# Side-chain choices in a minibinder against an endonuclease

The site on this endonuclease poses a mixed chemical problem. Greasy helical side chains lie beside polar ones and a stretch of exposed backbone, so a binder must bury nonpolar surface without stranding groups that need hydrogen bonds.

Target sequence: MTRINVVPPSELHDKHLLAEYRELPRVFGASKKWHARGGRVRDLPKTYRLGKGHVLFFYDKLQFCFSRQMAIYKECKRRGFNVQYAPSHDLIGWAPNYLLGNYLPTRAALRINRQRIRERLATMKA

Starting 66-residue binder: SEAAREIAEGERAYKKLSKADQKKNRKALDLAKKKLKTPGSEKRLQMAIAVFFLGVEEAMEREAKQ

In silico complex, binder last:
Amino acid sequence: MTRINVVPPSELHDKHLLAEYRELPRVFGASKKWHARGGRVRDLPKTYRLGKGHVLFFYDKLQFCFSRQMAIYKECKRRGFNVQYAPSHDLIGWAPNYLLGNYLPTRAALRINRQRIRERLATMKA
Amino acid sequence: SEAAREIAEGERAYKKLSKADQKKNRKALDLAKKKLKTPGSEKRLQMAIAVFFLGVEEAMEREAKQ
């Protein structure tokens, strides 16, 4: 299960959407802990990837993650899911400005993410 | 400024909400106003506005269906 997708939430199957709704917010706490331990932006992965460094890539892109959580929440509500927790400013209020980065998914990142989504859908049985 | 206009628009909608929904959304309104008046990151201001508008829009939608 991909923890953080970069495709529009509308492209996600219900199961993947709900999984990301639950998993994405963990990035904020993980980034906070990494920052407190002296983590350096220059040591972060440079590209979106699956596996090792997948979440670590986002540690300085917290504006992207926050905006994405808003979009995921809205898509969950549009589909009629009973999701109870809207994103709050507390997720990013602790963060220094240099960690509040945006991110525009590259063609390569979108290709990687869409391929994994296709693989996961192919293994699912109705 | 653009942010000030957005907050003013949101506050007008907020004031039309029930007292219960105003109470529920007061913290988000206060935070957006605080960020508007505090020198700092524009990103923080925009995220505070987004949270405030989300809460107001959901309340408006709920009350309109009652």

Structures and binding effects alike come from computation, not measurement. Binder residues discussed here are numbered 58 or below, and target residues 62 or above.

The binder's third helix supplies most of the starting interface. K43 and R44 make hydrogen bonds in the region of the target's Q63, I92, A95, N97 and L100. M47, V51 and L54 cover the patch around F66 and M70, and E58 meets Y73. From the second helix, L31 rests against the target's H89. Each design is compared with the parent sequence, meaning the best one so far.

## The Y73 edge and the backbone near A95

With E58->K, predicted affinity decreases sharply. The glutamate hydrogen-bonds to the target's Y73 and lies against it, whereas the lysine variant cannot be placed reliably. Reversing the charge may be unfavorable so close to the target's K77.

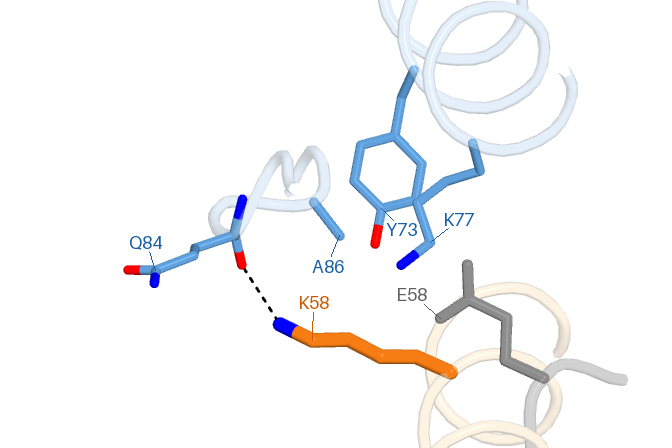
E58->K near Y73 and K77, with the old side chain gray, the new one orange and target residues blue. The close-ups each come from a single predicted structure, whose polar contacts are dashed; the text goes by what most predictions agree on, which may be fewer bonds.

E58->F also comes out far behind in the prediction, with no dependable binding geometry. Phenylalanine could in principle lean on Y73, but it offers neither glutamate's charge nor its hydrogen bond.

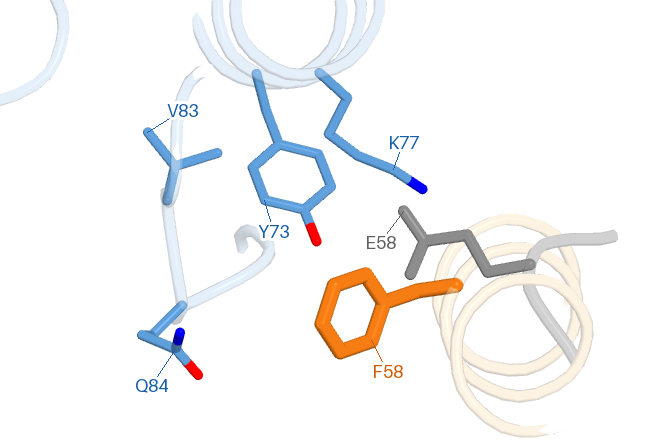
E58->F beside the target's Y73, K77, V83 and Q84.

R44->K is expected to give a stronger binder. Arginine bonds to N97 and the backbone of I92 and A95. Lysine keeps the A95 bond and the L100 contact, bonds to the G93 backbone in place of I92, and reaches H89 through its own main chain. The binder's S41 picks up N97. The compact ammonium group may fit this stretch of backbone better than a broad guanidinium, and K44 enters the parent sequence.

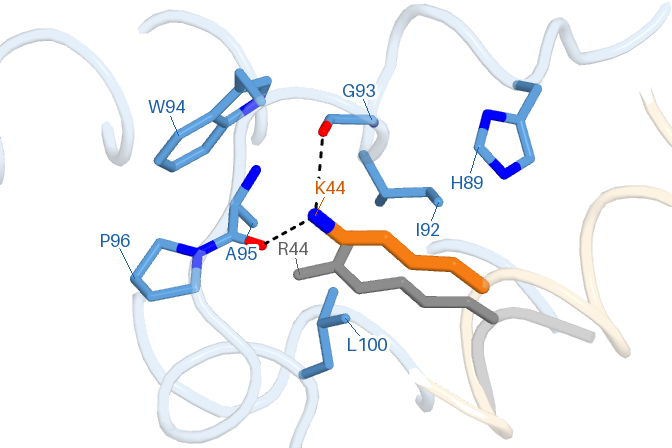
R44->K among the target's H89, I92, G93, A95 and L100.

Combining A48->T with E58->S is expected to hurt. Threonine only grazes H89, as alanine does, while serine loses the hold on Y73, probably for lack of reach. K44 also loses its main-chain bond to H89, although K35 gains contact with H89 and M47 with Q63. Neither change is tested alone.

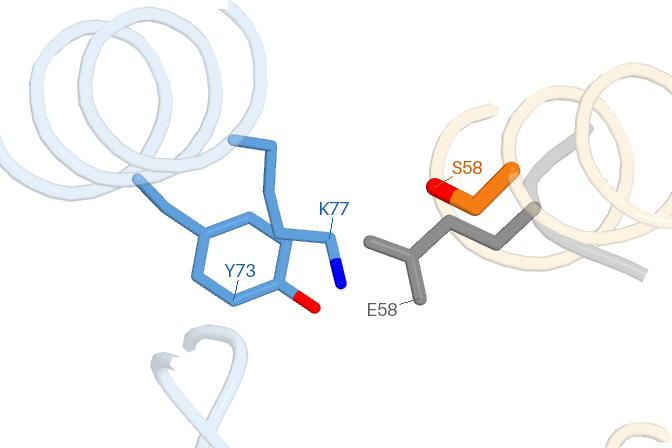
E58->S with the target's Y73 and K77.

## The M70 patch and the H89–L100 stretch

Predicted affinity decreases steeply for K44->R with L54->R, and no convincing complex emerges. Arginine at 44 is tolerated in the starting binder, so suspicion falls more on position 54, where a charge replaces a leucine nestled against M70, Y73 and the positively charged K74.

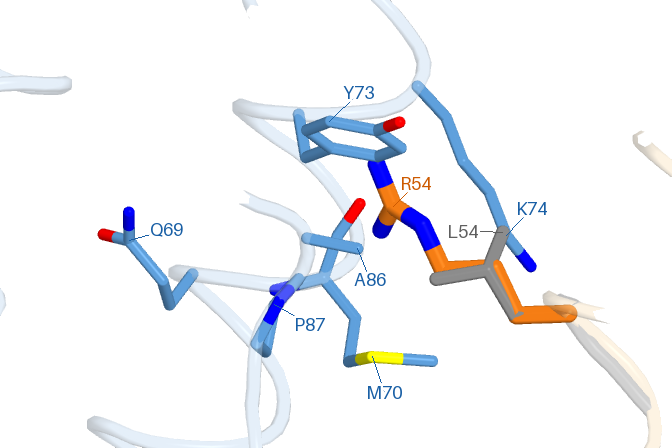
L54->R near the target's M70, Y73 and K74, with the variant overlaid on the earlier design's pose.

K44->V alone is expected to make a much weaker binder. Valine touches H89 and keeps the main-chain bond to it, but loses the G93 and A95 hydrogen bonds and the L100 contact. A short nonpolar branch cannot donate to backbone carbonyls, and new contacts from M47 to Q63 and L54 to P87 apparently do not compensate.

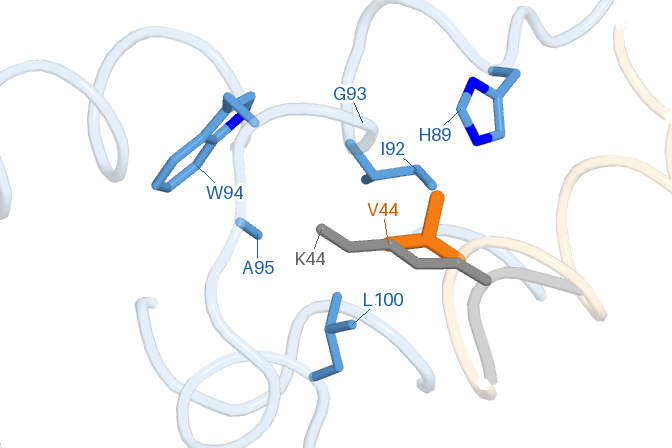
K44->V beside the target's H89, G93, A95 and L100.

The design with L31->V, L54->H and E58->K falls far behind in the prediction, with its placement unresolved. It shortens the side chain against H89 and puts a polar ring on the M70 patch. Since E58->K is already damaging on its own, little can be concluded about the other two.

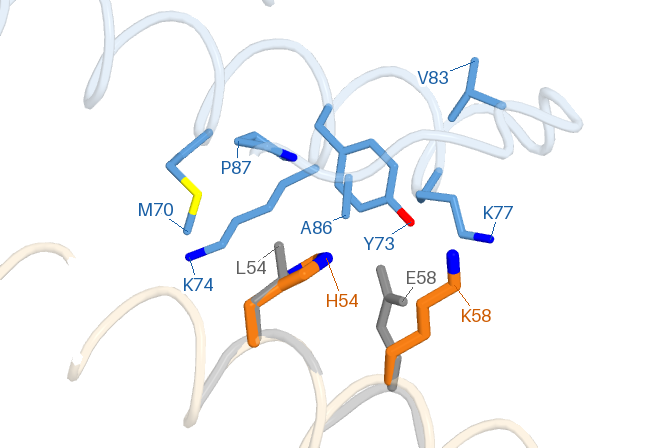
L54->H and E58->K near the target's M70, Y73, K74 and K77, superimposed on the earlier design's pose.

Pairing K43->R with K44->Y is expected to hurt badly. R43 keeps its hold on L100 but leaves Q63. Y44 lies against I92 and G93 without any of lysine's hydrogen bonds, and the S41–N97 bond and L54–K74 contact also disappear. The lost bonds at 44 are a plausible cause, though both changes may contribute.

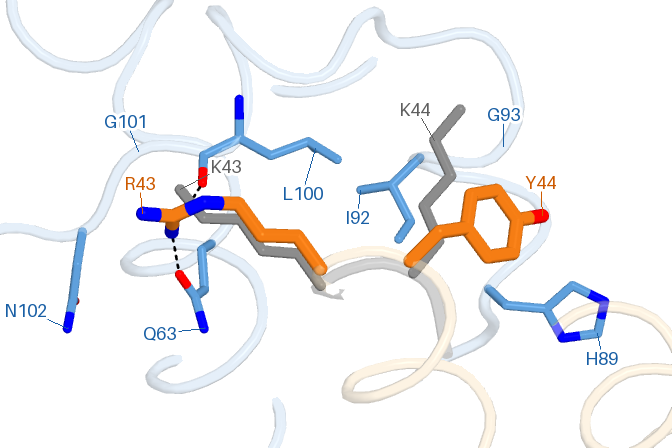
K44->Y and K43->R with the target's Q63, I92, G93 and L100.

L54->Y brings a large decrease in predicted affinity, and the binder finds no trustworthy orientation. Leucine fits against M70, Y73 and K74, where a bulky, rigid ring with a hydroxyl may simply lack room.

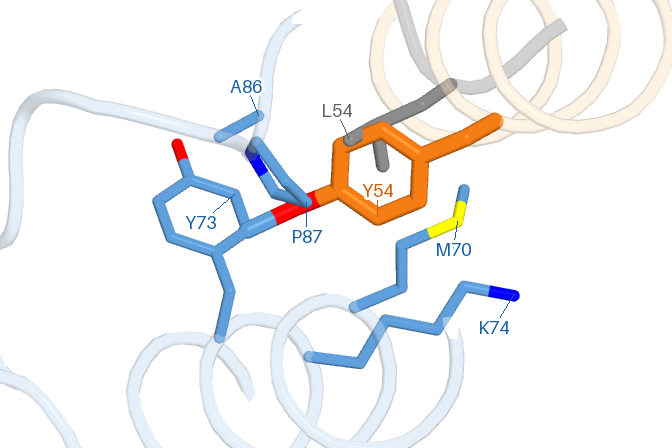
L54->Y beside the target's M70, Y73 and K74.

## The F66 patch and the rim around H89

Together, M47->F, A48->L and A50->Q are expected to weaken binding. Phenylalanine keeps methionine's contacts with F66, I92 and L100 and adds Q63. Leucine reaches H89, and glutamine touches F66 where alanine touches M70. However, L31 loses H89, and the S41–N97 and K44–H89 bonds vanish. The added bulk may shift the binder away from contacts it already has.

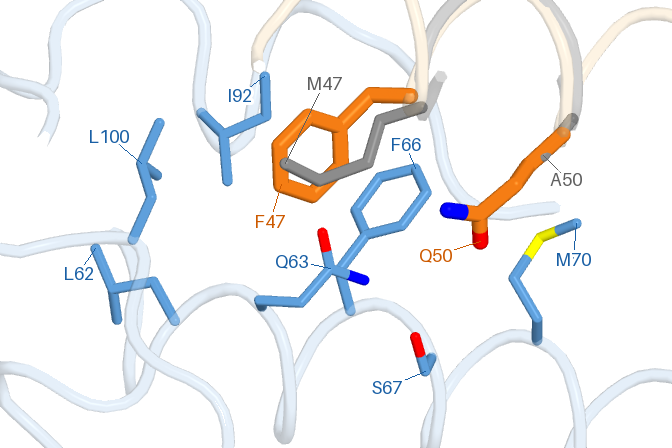
M47->F and A50->Q near the target's Q63, F66, M70, I92 and L100.

K35->Y with F53->L comes out ahead in the prediction. Lysine only brushes H89, whereas tyrosine settles against it, offering a flat ring to the imidazole. Position 53 has no consistent target contact before or after. The G40 main chain replaces S41 as the partner of N97, while the K44–G93 and L54–K74 packing lapses. Tyrosine is the more visible explanation, but an indirect effect of L53 remains possible. Both join the parent sequence.

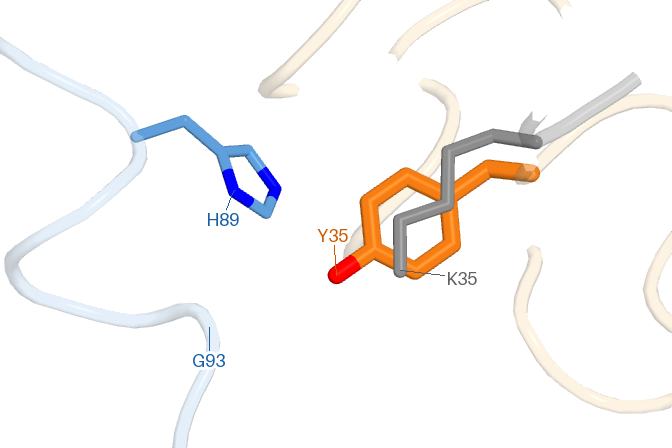
K35->Y next to the target's H89 and G93.

A much weaker binder is expected from K44->A, A50->Q and E58->Q. Alanine retains only the main-chain bond to H89, giving up G93, A95 and L100. Q50 skims F66, S67 and M70, and Q58 preserves the contacts with Y73 but drops the charge. The loss at 44 resembles the valine result, though it is not isolated here.

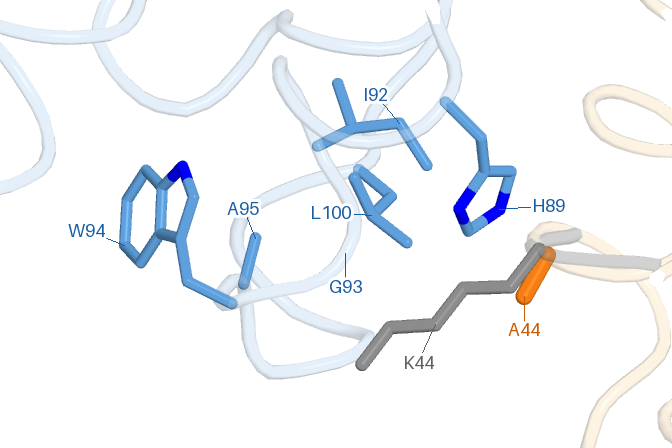
K44->A among the target's H89, G93, A95 and L100.

Predicted affinity increases with K27->R, K44->H and L54->M. K27 has no lasting partner, whereas arginine forms a salt bridge with the target's D90. Histidine keeps the A95 backbone bond, hydrogen-bonds to H89, and fits against H89, G93 and L100. Flexible methionine covers M70 and Y73 and regains K74. Elsewhere, K43 bonds to Q63 and A50 closes on M70. The credit cannot be divided, and all three changes pass into the parent sequence.

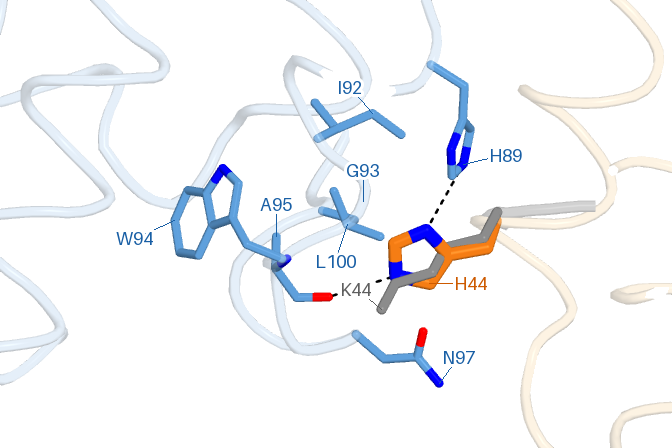
K44->H with the target's H89, G93, A95 and L100.

## Along the third helix, between L100 and Y73

K43->E is expected to hurt greatly, and the modelled complex becomes unreliable. Lysine hydrogen-bonds to Q63 and the L100 backbone while lying along L100. A carboxylate cannot donate to a backbone carbonyl, which may explain the result.

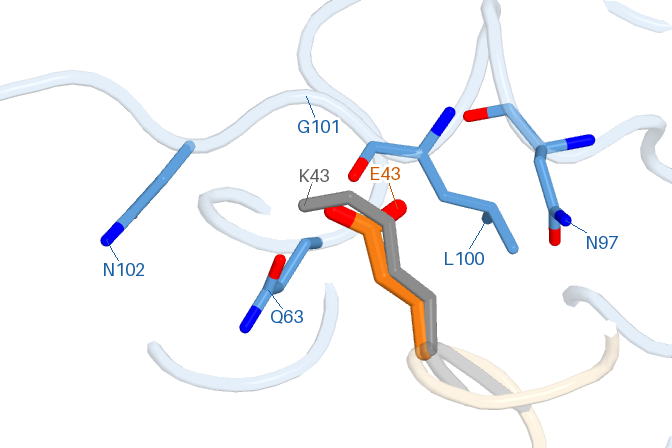
E43, from the change K43->E, near the target's Q63 and L100, laid over the earlier design's pose.

H44->N, M47->F and A50->I together land far behind in the prediction, leaving no credible arrangement to inspect. Asparagine may be too small to span H89, A95 and L100 as histidine does, and the larger residues may crowd F66 and M70. Any of the three could be responsible.

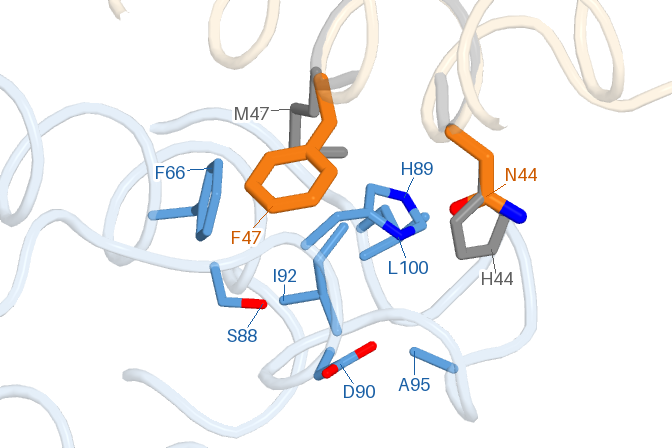
M47->F and H44->N near the target's F66, H89, I92 and L100, overlaid on the earlier design's pose.

On the current parent sequence, E58->K decreases predicted affinity, though less severely than on the starting binder. Lysine still hydrogen-bonds to Y73 and lies against it, so the contacts do not explain the loss. Repulsion from nearby target lysines remains a possibility.

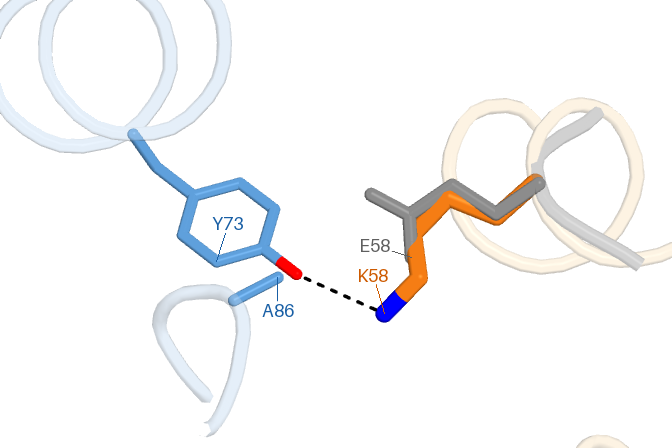
E58->K alongside the target's Y73 and A86.

The combination of K43->Y and Q46->A is expected to bind far more weakly. Tyrosine leans on N97 and L100 but loses the hydrogen bonds to Q63 and the L100 backbone. Alanine gives up only a glancing contact with Q63, making position 43 the likelier cause.

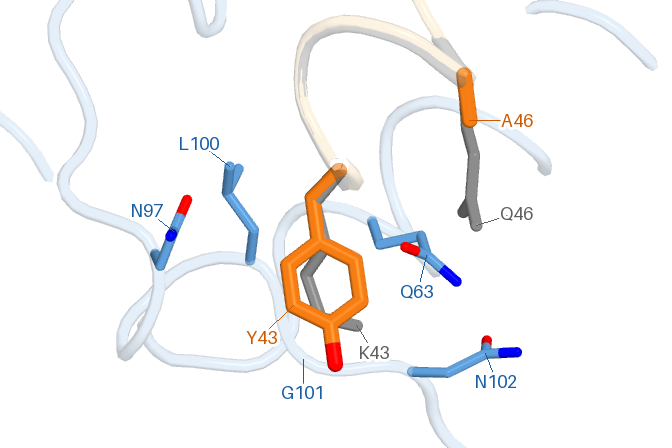
K43->Y and Q46->A near the target's Q63, N97 and L100.

## The whole interface

The best design overall carries K27->R, K35->Y, R44->H (by way of lysine), F53->L and L54->M. It comes out far ahead of the starting binder in the prediction, with a confidently modelled interface.

Its sequence: SEAAREIAEGERAYKKLSKADQKKNRRALDLAKKYLKTPGSEKHLQMAIAVFLMGVEEAMEREAKQ

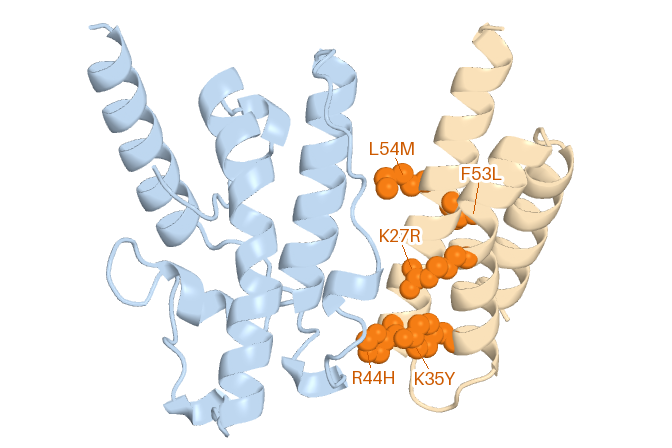
The final complex, with the target pale blue, the binder pale orange and side chains that differ from the start as orange spheres.

The predictions favor a nonpolar center with well-placed polar groups at both ends. The binder's M47, A50, V51 and M54 cover the target's F66 and M70 region. Leucine or methionine suits position 54, while tyrosine there, and combinations containing arginine or histidine there, fare poorly. Designs that enlarge 47 and 50 together also fall behind.

At one end, the predictions favor lysine at 43, bonding to Q63 and the L100 backbone, and lysine or histidine at 44, reaching the A95 backbone. Avoid an acid at 43 and a short nonpolar residue at 44; aromatic bulk that gives up these hydrogen bonds looks unpromising too. At the other end, glutamate at 58 is preferred against Y73 over lysine or phenylalanine.

On the second helix, the favored design sets L31 and Y35 against H89 and pairs R27 with D90, although the benefits of Y35 and R27 are predicted only in combination with other changes.